The starting design is an 83-residue minibinder set against a DUF2116 family Zn-ribbon domain-containing protein from Panacibacter ginsenosidivorans.

Target sequence: MLENNKPHSCWNCGKTLAGRSDKKYCDDNCRNEYFNRQKETERKEIRAIDLALKRNRRILKALFKEEKDTYVKEKVLQEKGFVFNYHTHHTITKAKQDEYLFCYDYGYRKTDEGVYRIIKAFA

Starting design: SIARALRSAGIPFRVRGKNYYFRYRGTEVILALREGRLLIDLENSEIFAVIPAEELRAALEGEKSDEELMRIIIENIEEALRQ

The two are predicted to dock like this:
Amino acid sequence: MLENNKPHSCWNCGKTLAGRSDKKYCDDNCRNEYFNRQKETERKEIRAIDLALKRNRRILKALFKEEKDTYVKEKVLQEKGFVFNYHTHHTITKAKQDEYLFCYDYGYRKTDEGVYRIIKAFA
Amino acid sequence: SIARALRSAGIPFRVRGKNYYFRYRGTEVILALREGRLLIDLENSEIFAVIPAEELRAALEGEKSDEELMRIIIENIEEALRQ
Repeated sequence: MLENNKPHSCWNCGKTLAGRSDKKYCDDNCRNEYFNRQKETERKEIRAIDLALKRNRRILKALFKEEKDTYVKEKVLQEKGFVFNYHTHHTITKAKQDEYLFCYDYGYRKTDEGVYRIIKAFA
Repeated sequence: SIARALRSAGIPFRVRGKNYYFRYRGTEVILALREGRLLIDLENSEIFAVIPAEELRAALEGEKSDEELMRIIIENIEEALRQ
């Protein structure tokens, strides 16, 4: 009912539509273009987040030292382009209540002003 | 203590906040006590060299603690410079 009270236009190109009131697209080409554009936008948004998480993981992995505790300057993370808001999950240790933020299998935690600890998750 | 160890080794240093600043073989070194560990910041290093809490505690509680502390600090600085 409401669709009959408005200009009836193609969702893809905006041209005035003729025919049934429930018609949404000029033809199959417009319908396909509409959905393809939506898929591309969604893919771009998801990929941007995924790339940021992967970049963060790469930075943490490159700095991590398996034999010793790894502490790093916040400035170094910033200079490498680390995005502190992008993480996949977090953990809180029971003993000290330390919160580690993880980019997949590598975690980071601010220990005090300007210093972060990097750890690797265990299998 | 860290200050006493540095003085006993004849190394001039400055204290600012919780940190100790000195030079070793032309490199600026900053020592920082964090989480029971001694972090060693070398001028061009991306990460800290670390003396673990148990090793640091053992060195500080020993009879010749000043000499022992300086030994492990220098060993860690030299190891980090080789990398």

The binder meets the target mainly through its third to fifth strands and their loops. Binder F48 forms a backbone hydrogen bond with target Y71, a strand residue also contacted by binder E35, R37, L39 and V50. Around this patch, salt bridges reach target K68, D69, K73, K80, R109 and D112. All structures and effects on binding described here are computed, and none has been measured.

## Leucine at 48

F48L is predicted to impair binding. Leucine keeps the backbone bond to target Y71 and the contacts with Y71 and V72, but loses those the ring made with K73 and V115. Binder E35 also leaves target T111. The smaller side chain probably covers this surface less well.

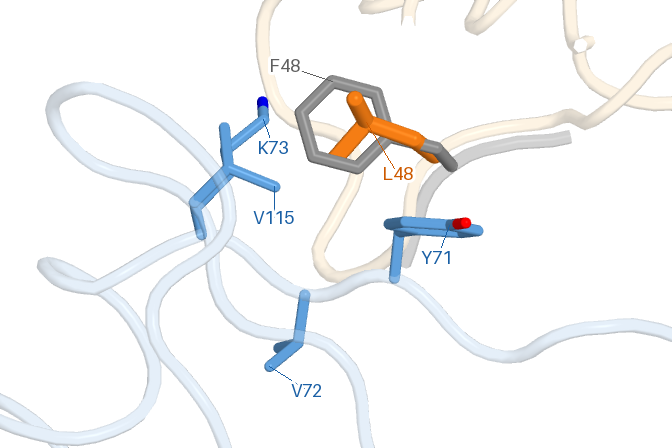
F48L beside target Y71, V72, K73 and V115, with the old side chain gray, the new one orange and the target's residues blue. Throughout, dashed lines are the polar contacts of just the one model drawn; the text counts only contacts that most of the models share.

## Isoleucine at 39

With L39I, predicted affinity decreases sharply. Binder L39 rests against target Y71, whereas the candidate cannot be placed reliably on the target. Branching nearer the backbone may fit this spot poorly.

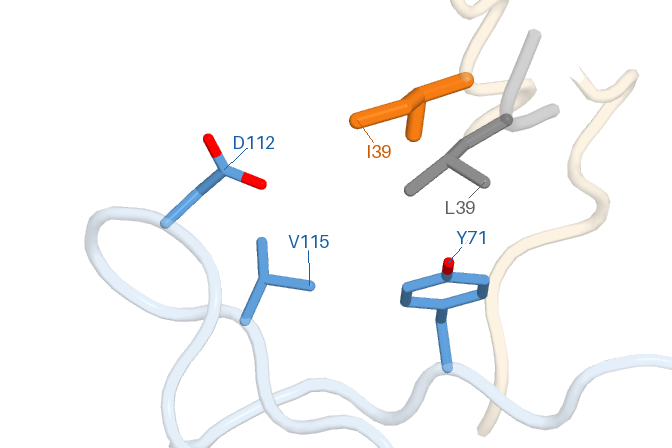
L39I with target Y71, D112 and V115.

## Asparagine at 37

R37N is strongly disfavored by the calculation. The arginine lies along target D69 and Y71 and forms a salt bridge with D69, despite the like charge of target R117 nearby. Short, neutral asparagine cannot make that bridge, which may be why no dependable complex emerges.

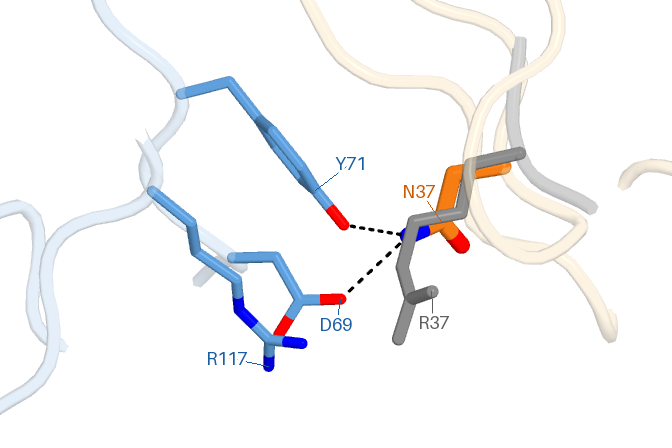
R37N near target D69, Y71 and R117.

## Glutamine at 41

D41Q is predicted to be very harmful. The edit removes the negative charge that pairs with target K73, a plausible reason why the binder's position becomes uncertain.

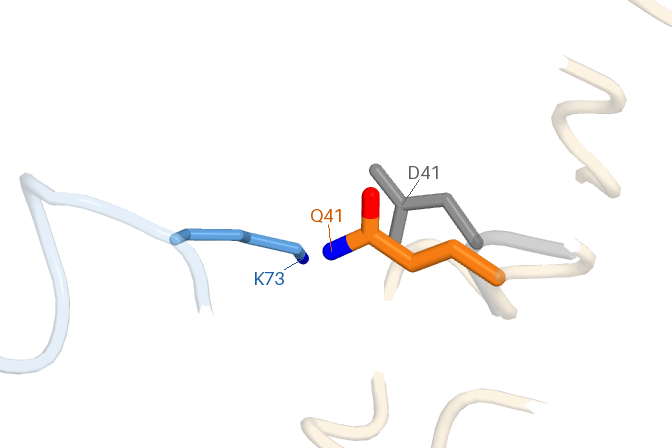
D41Q and target K73, with the variant laid onto the earlier design's pose.

## Methionine at 46

Predicted affinity falls steeply with E46M. The glutamate touches target L63 and V76 and pairs with K80. Methionine could offer nonpolar contact but no charge, so the unresolved binding mode suggests that the salt bridge matters.

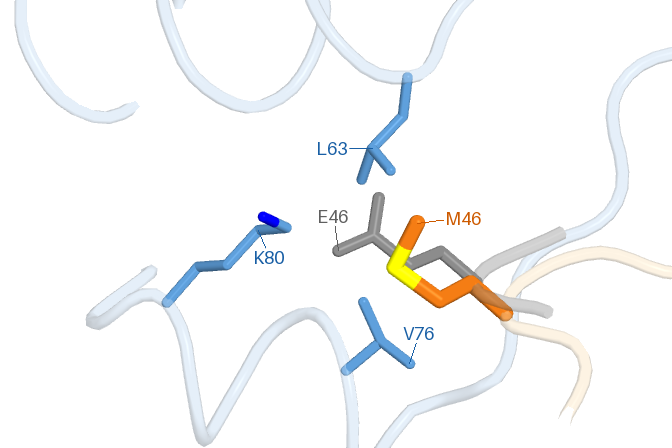
E46M among target L63, V76 and K80.

## Positions 37, 45, 48 and 79

R37Y+S45E+F48Y+E79D is predicted to impair binding severely. The original residues supply salt bridges to target D69 and K68, a hydrogen bond involving the K73 backbone, and the ring beside Y71. No credible complex remains, and no single edit can be blamed.

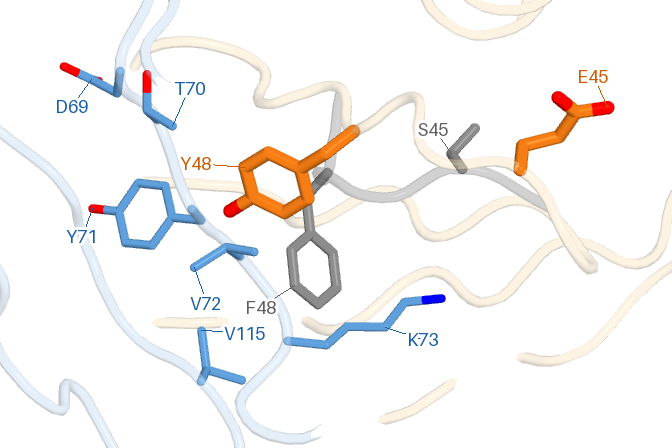
F48Y and S45E around target Y71, V72 and K73, with the variant laid onto the earlier design's pose.

## Aspartate at 43

The calculation strongly disfavors E43D. Binder E43 only grazes target K73, and aspartate keeps its charge, yet the candidate has no reliable placement. The contacts do not explain this.

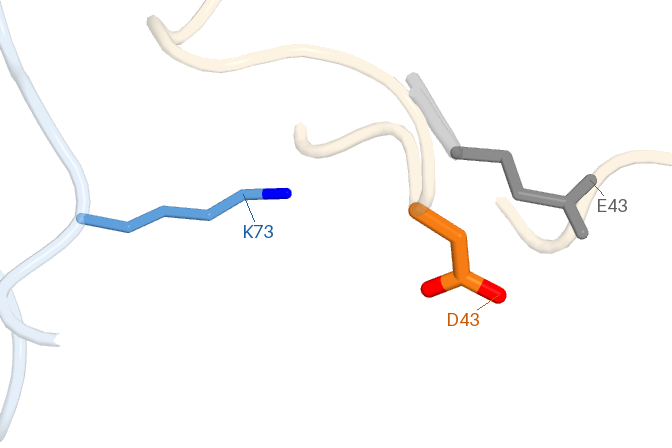
E43D near target K73.

## Serine at 48

F48S greatly decreases predicted affinity, and the model no longer settles on a complex. Serine could still make the backbone bond to target Y71, so the likelier cause is the loss of nonpolar bulk against Y71, V72, K73 and V115.

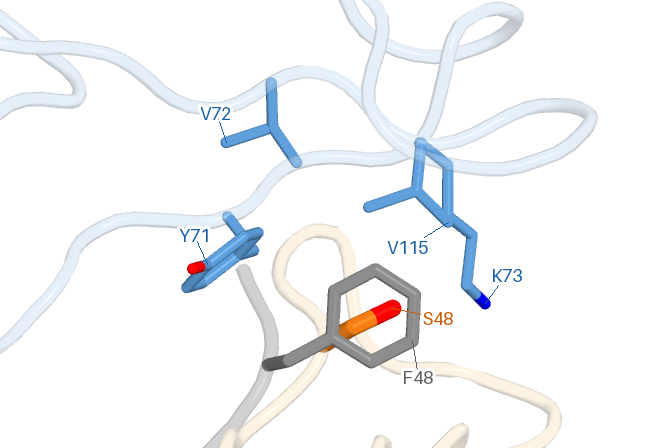
F48S facing target Y71, V72, K73 and V115.

## Methionine at 39

L39M is predicted to be harmless, though no help. Flexible methionine still lies against target Y71. Binder L42 and E46 gain backbone-mediated hydrogen bonds with target K73, while binder E35 loses Y71, R109 and T111, changes that may cancel. The starting design remains the best design so far.

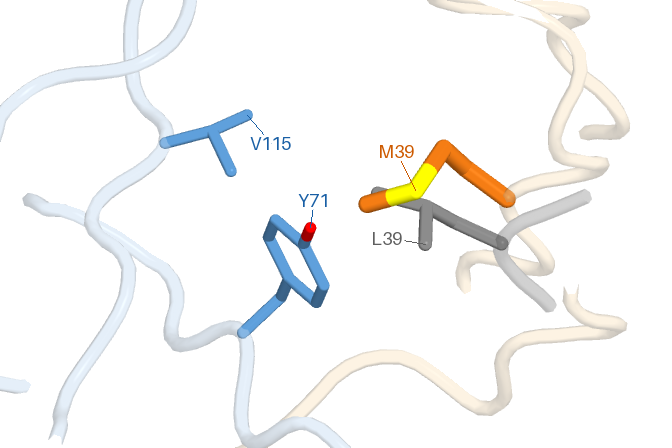
L39M with target Y71 and V115.

## Valine at 34

R34V is predicted to improve binding. The arginine's salt bridge with target D112 gives way to valine's contacts with T111 and E113. A compact nonpolar group appears to suit this spot better than a long, flexible charged one. R34V is carried forward into the best design so far.

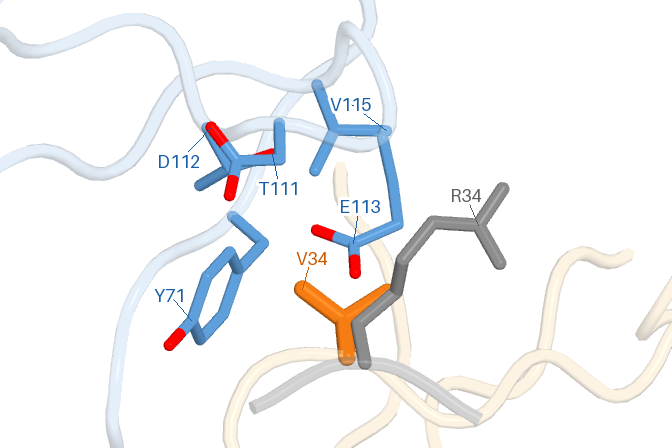
R34V beside target T111, D112 and E113.

## Positions 35, 46, 47 and 48

E35Q+E46Q+I47L+F48R is heavily disfavored by the calculation. It neutralizes the partners of target R109 and K80, reshapes the side chain against L63, K65 and V72, and introduces a positive charge near K73. Any of these could account for the poorly defined complex.

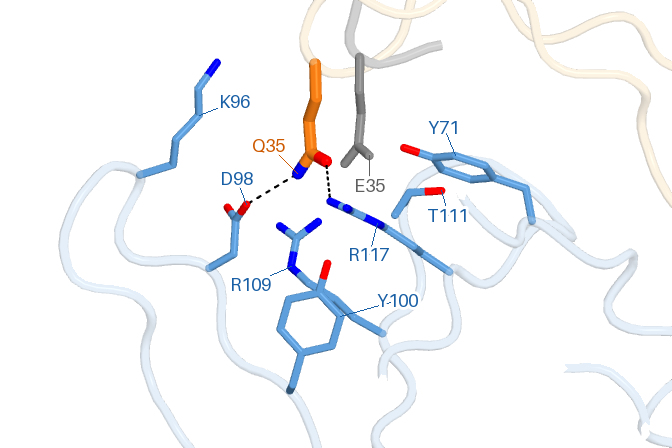
E35Q with target Y71, D98, R109 and T111.

## Alanine at 34

Predicted affinity decreases with V34A. Alanine gives up the contacts with target T111 and E113 and only brushes D112, while binder R37 ends up near the like charge of target K96. Valine's advantage therefore seems to come from filling space, beyond simply replacing arginine.

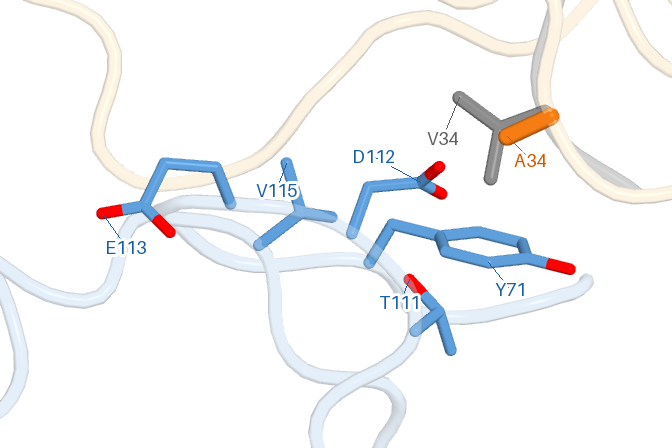
V34A near target T111, D112 and E113.

## Positions 34, 35, 37 and 47

V34W+E35K+R37Y+I47Y is predicted to be highly harmful. Lysine reverses the charge facing target R109, the bridge to D69 becomes impossible, and large rings replace the aliphatic groups beside T111 and L63. The binder finds no clear position, and the causes cannot be separated.

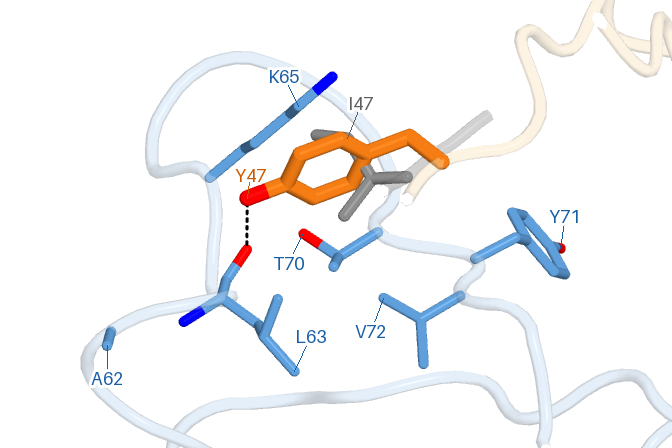
I47Y alongside target L63, K65 and V72.

## Leucine at 64

K64L leaves predicted affinity essentially unchanged and is not kept. Neither side chain at this binder loop position holds a lasting contact with the target. Binder R37 loses a hydrogen bond to target Y71, at no evident cost.

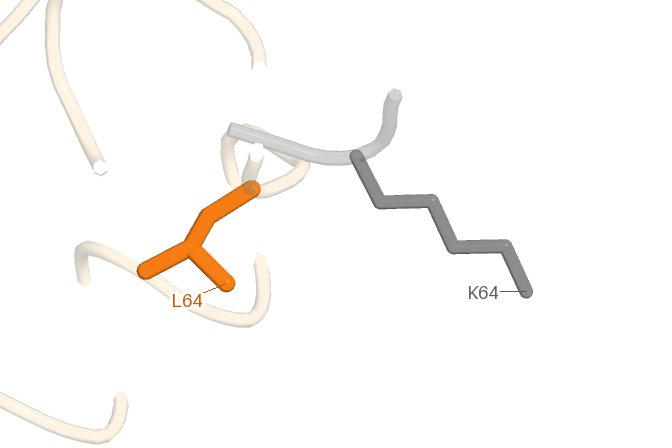
K64L, with no target residue close enough to be drawn.

## Phenylalanine at 37

R37F is predicted to impair binding greatly, leaving the complex undetermined. A ring might lie against target Y71, but it cannot pair with D69. Taken with R37N, this suggests that neither polarity nor bulk replaces arginine's charge and reach.

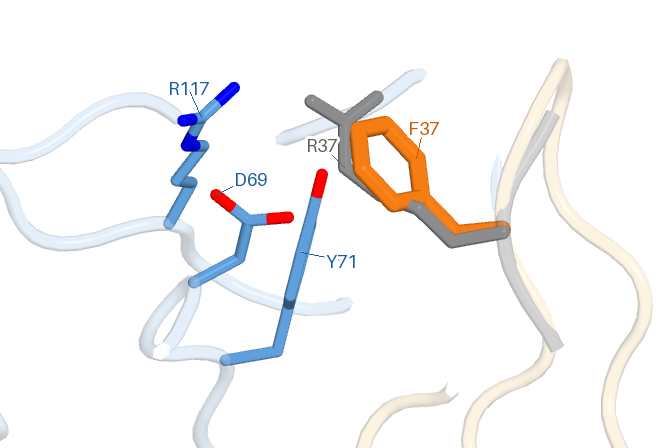
R37F near target D69, Y71 and R117, with the variant laid onto the earlier design's pose.

## Positions 35, 46, 48 and 50

E35R+E46M+F48R+V50D brings a large decrease in predicted affinity, with no trustworthy placement. It puts like charges opposite target R109 and D69, removes the partner of K80 and replaces the ring beside Y71. E46M was already disfavored alone, but each edit's share here is unknown.

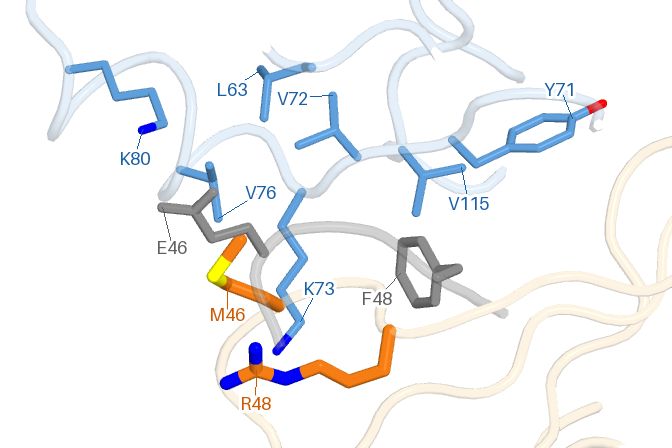
E46M and F48R among target Y71, K73, V76 and K80, with the variant laid onto the earlier design's pose.

## Phenylalanine at 32

Predicted affinity increases with A32F. Alanine makes no lasting contact, whereas the ring reaches target V115. Binder V34 now also meets target Y71 and V115, and binder N76 hydrogen-bonds to target K68. The wider nonpolar patch probably outweighs the loss of binder E35's contact with target T111 and binder R37's hydrogen bond to Y71. A32F joins R34V in the best design so far.

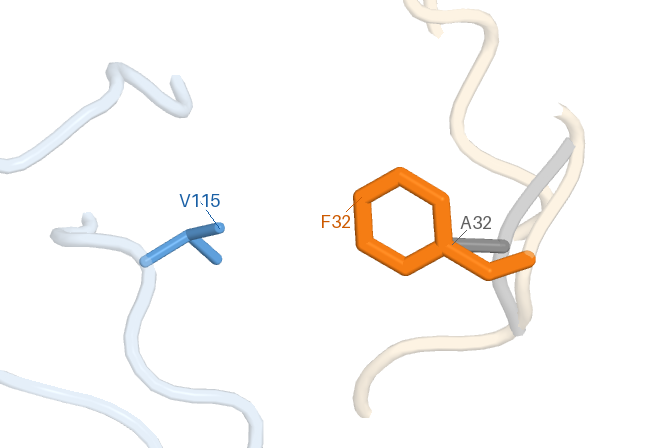
A32F and target V115.

## Position 39 in a new setting

L39I, now made alongside A32F and R34V, is again predicted to be harmful, though less so. Isoleucine stays against target Y71 and binder R37 regains its hydrogen bond there, but binder I47 loses target V72. Since methionine was tolerated, early branching remains a plausible cause.

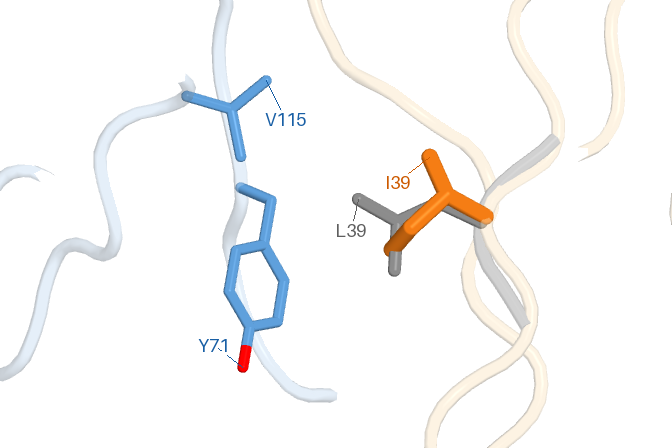
L39I next to target Y71 and V115.

## Positions 19, 35, 48 and 77

N19R+E35D+F48L+I77M is favored by the calculation, and all four edits are kept. Unlike asparagine, binder R19 reaches target E113, forming a salt bridge and a hydrogen bond to its backbone. Binder D35 preserves the links to target Y71 and R109, binder L48 retains Y71, V72 and V115 but not K73, and binder M77 stays clear of the target.

Elsewhere, binder F32 gains contact with target E113 and binder D41 and S45 add contacts with target K73, while the binder's V34 loses V115 and its N76 loses K68. The new arginine may contribute, but no edit is isolated, and F48L alone was disfavored in the starting design.

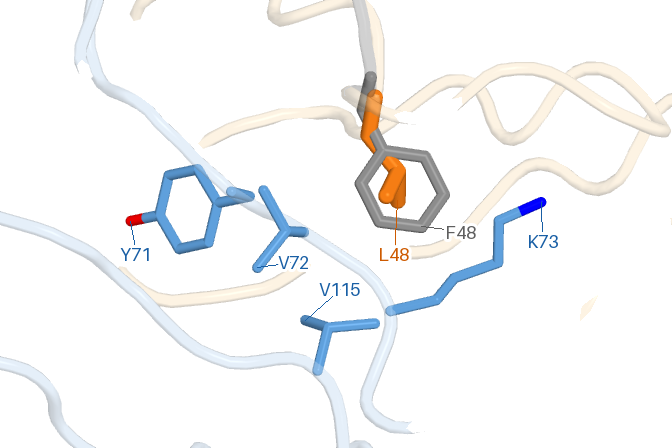
F48L with target Y71, V72, K73 and V115.

## What the target asks of a binder

The best design overall carries N19R+A32F+R34V+E35D+F48L+I77M. Its interface is modelled with confidence, and its predicted binding is far better than that of the starting design.

Final design: SIARALRSAGIPFRVRGKRYYFRYRGTEVILFLVDGRLLIDLENSEILAVIPAEELRAALEGEKSDEELMRIIIENMEEALRQ

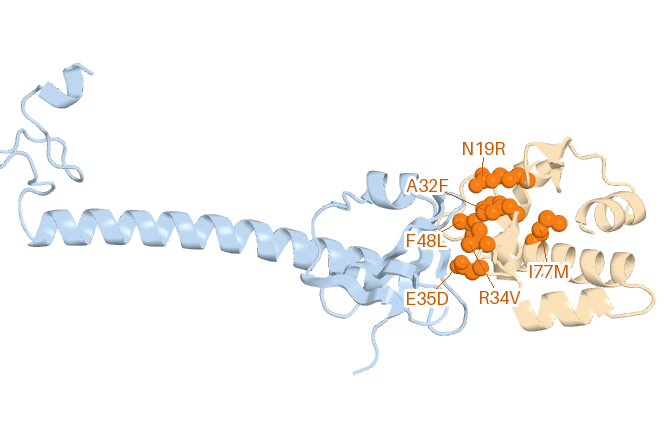
The final complex, with the target pale blue, the binder pale orange and the side chains that differ from the start as orange spheres.

The predictions favor a nonpolar patch over target Y71, V72 and V115. On the binder, this means phenylalanine at 32, valine at 34, leucine or methionine at 39, and a substantial hydrophobic side chain at 48, whose backbone bonds to Y71. Phenylalanine wins the only direct comparison at 48, although leucine serves in the final setting. Binder I47 and V50, never edited alone, extend the patch.

Around it, the predictions favor complementary charges: arginine at binder 37 for target D69, aspartate at 41 for K73 and glutamate at 46 for K80. An acid at 35 for target R109 and arginine at 19 for target E113 also belong to the best design, though neither is tested in isolation. The calculation disfavors neutralizing binder 37, 41 or 46, shrinking 34 to alanine or 48 to serine, placing isoleucine at 39 and, for reasons the contacts leave unclear, shortening E43.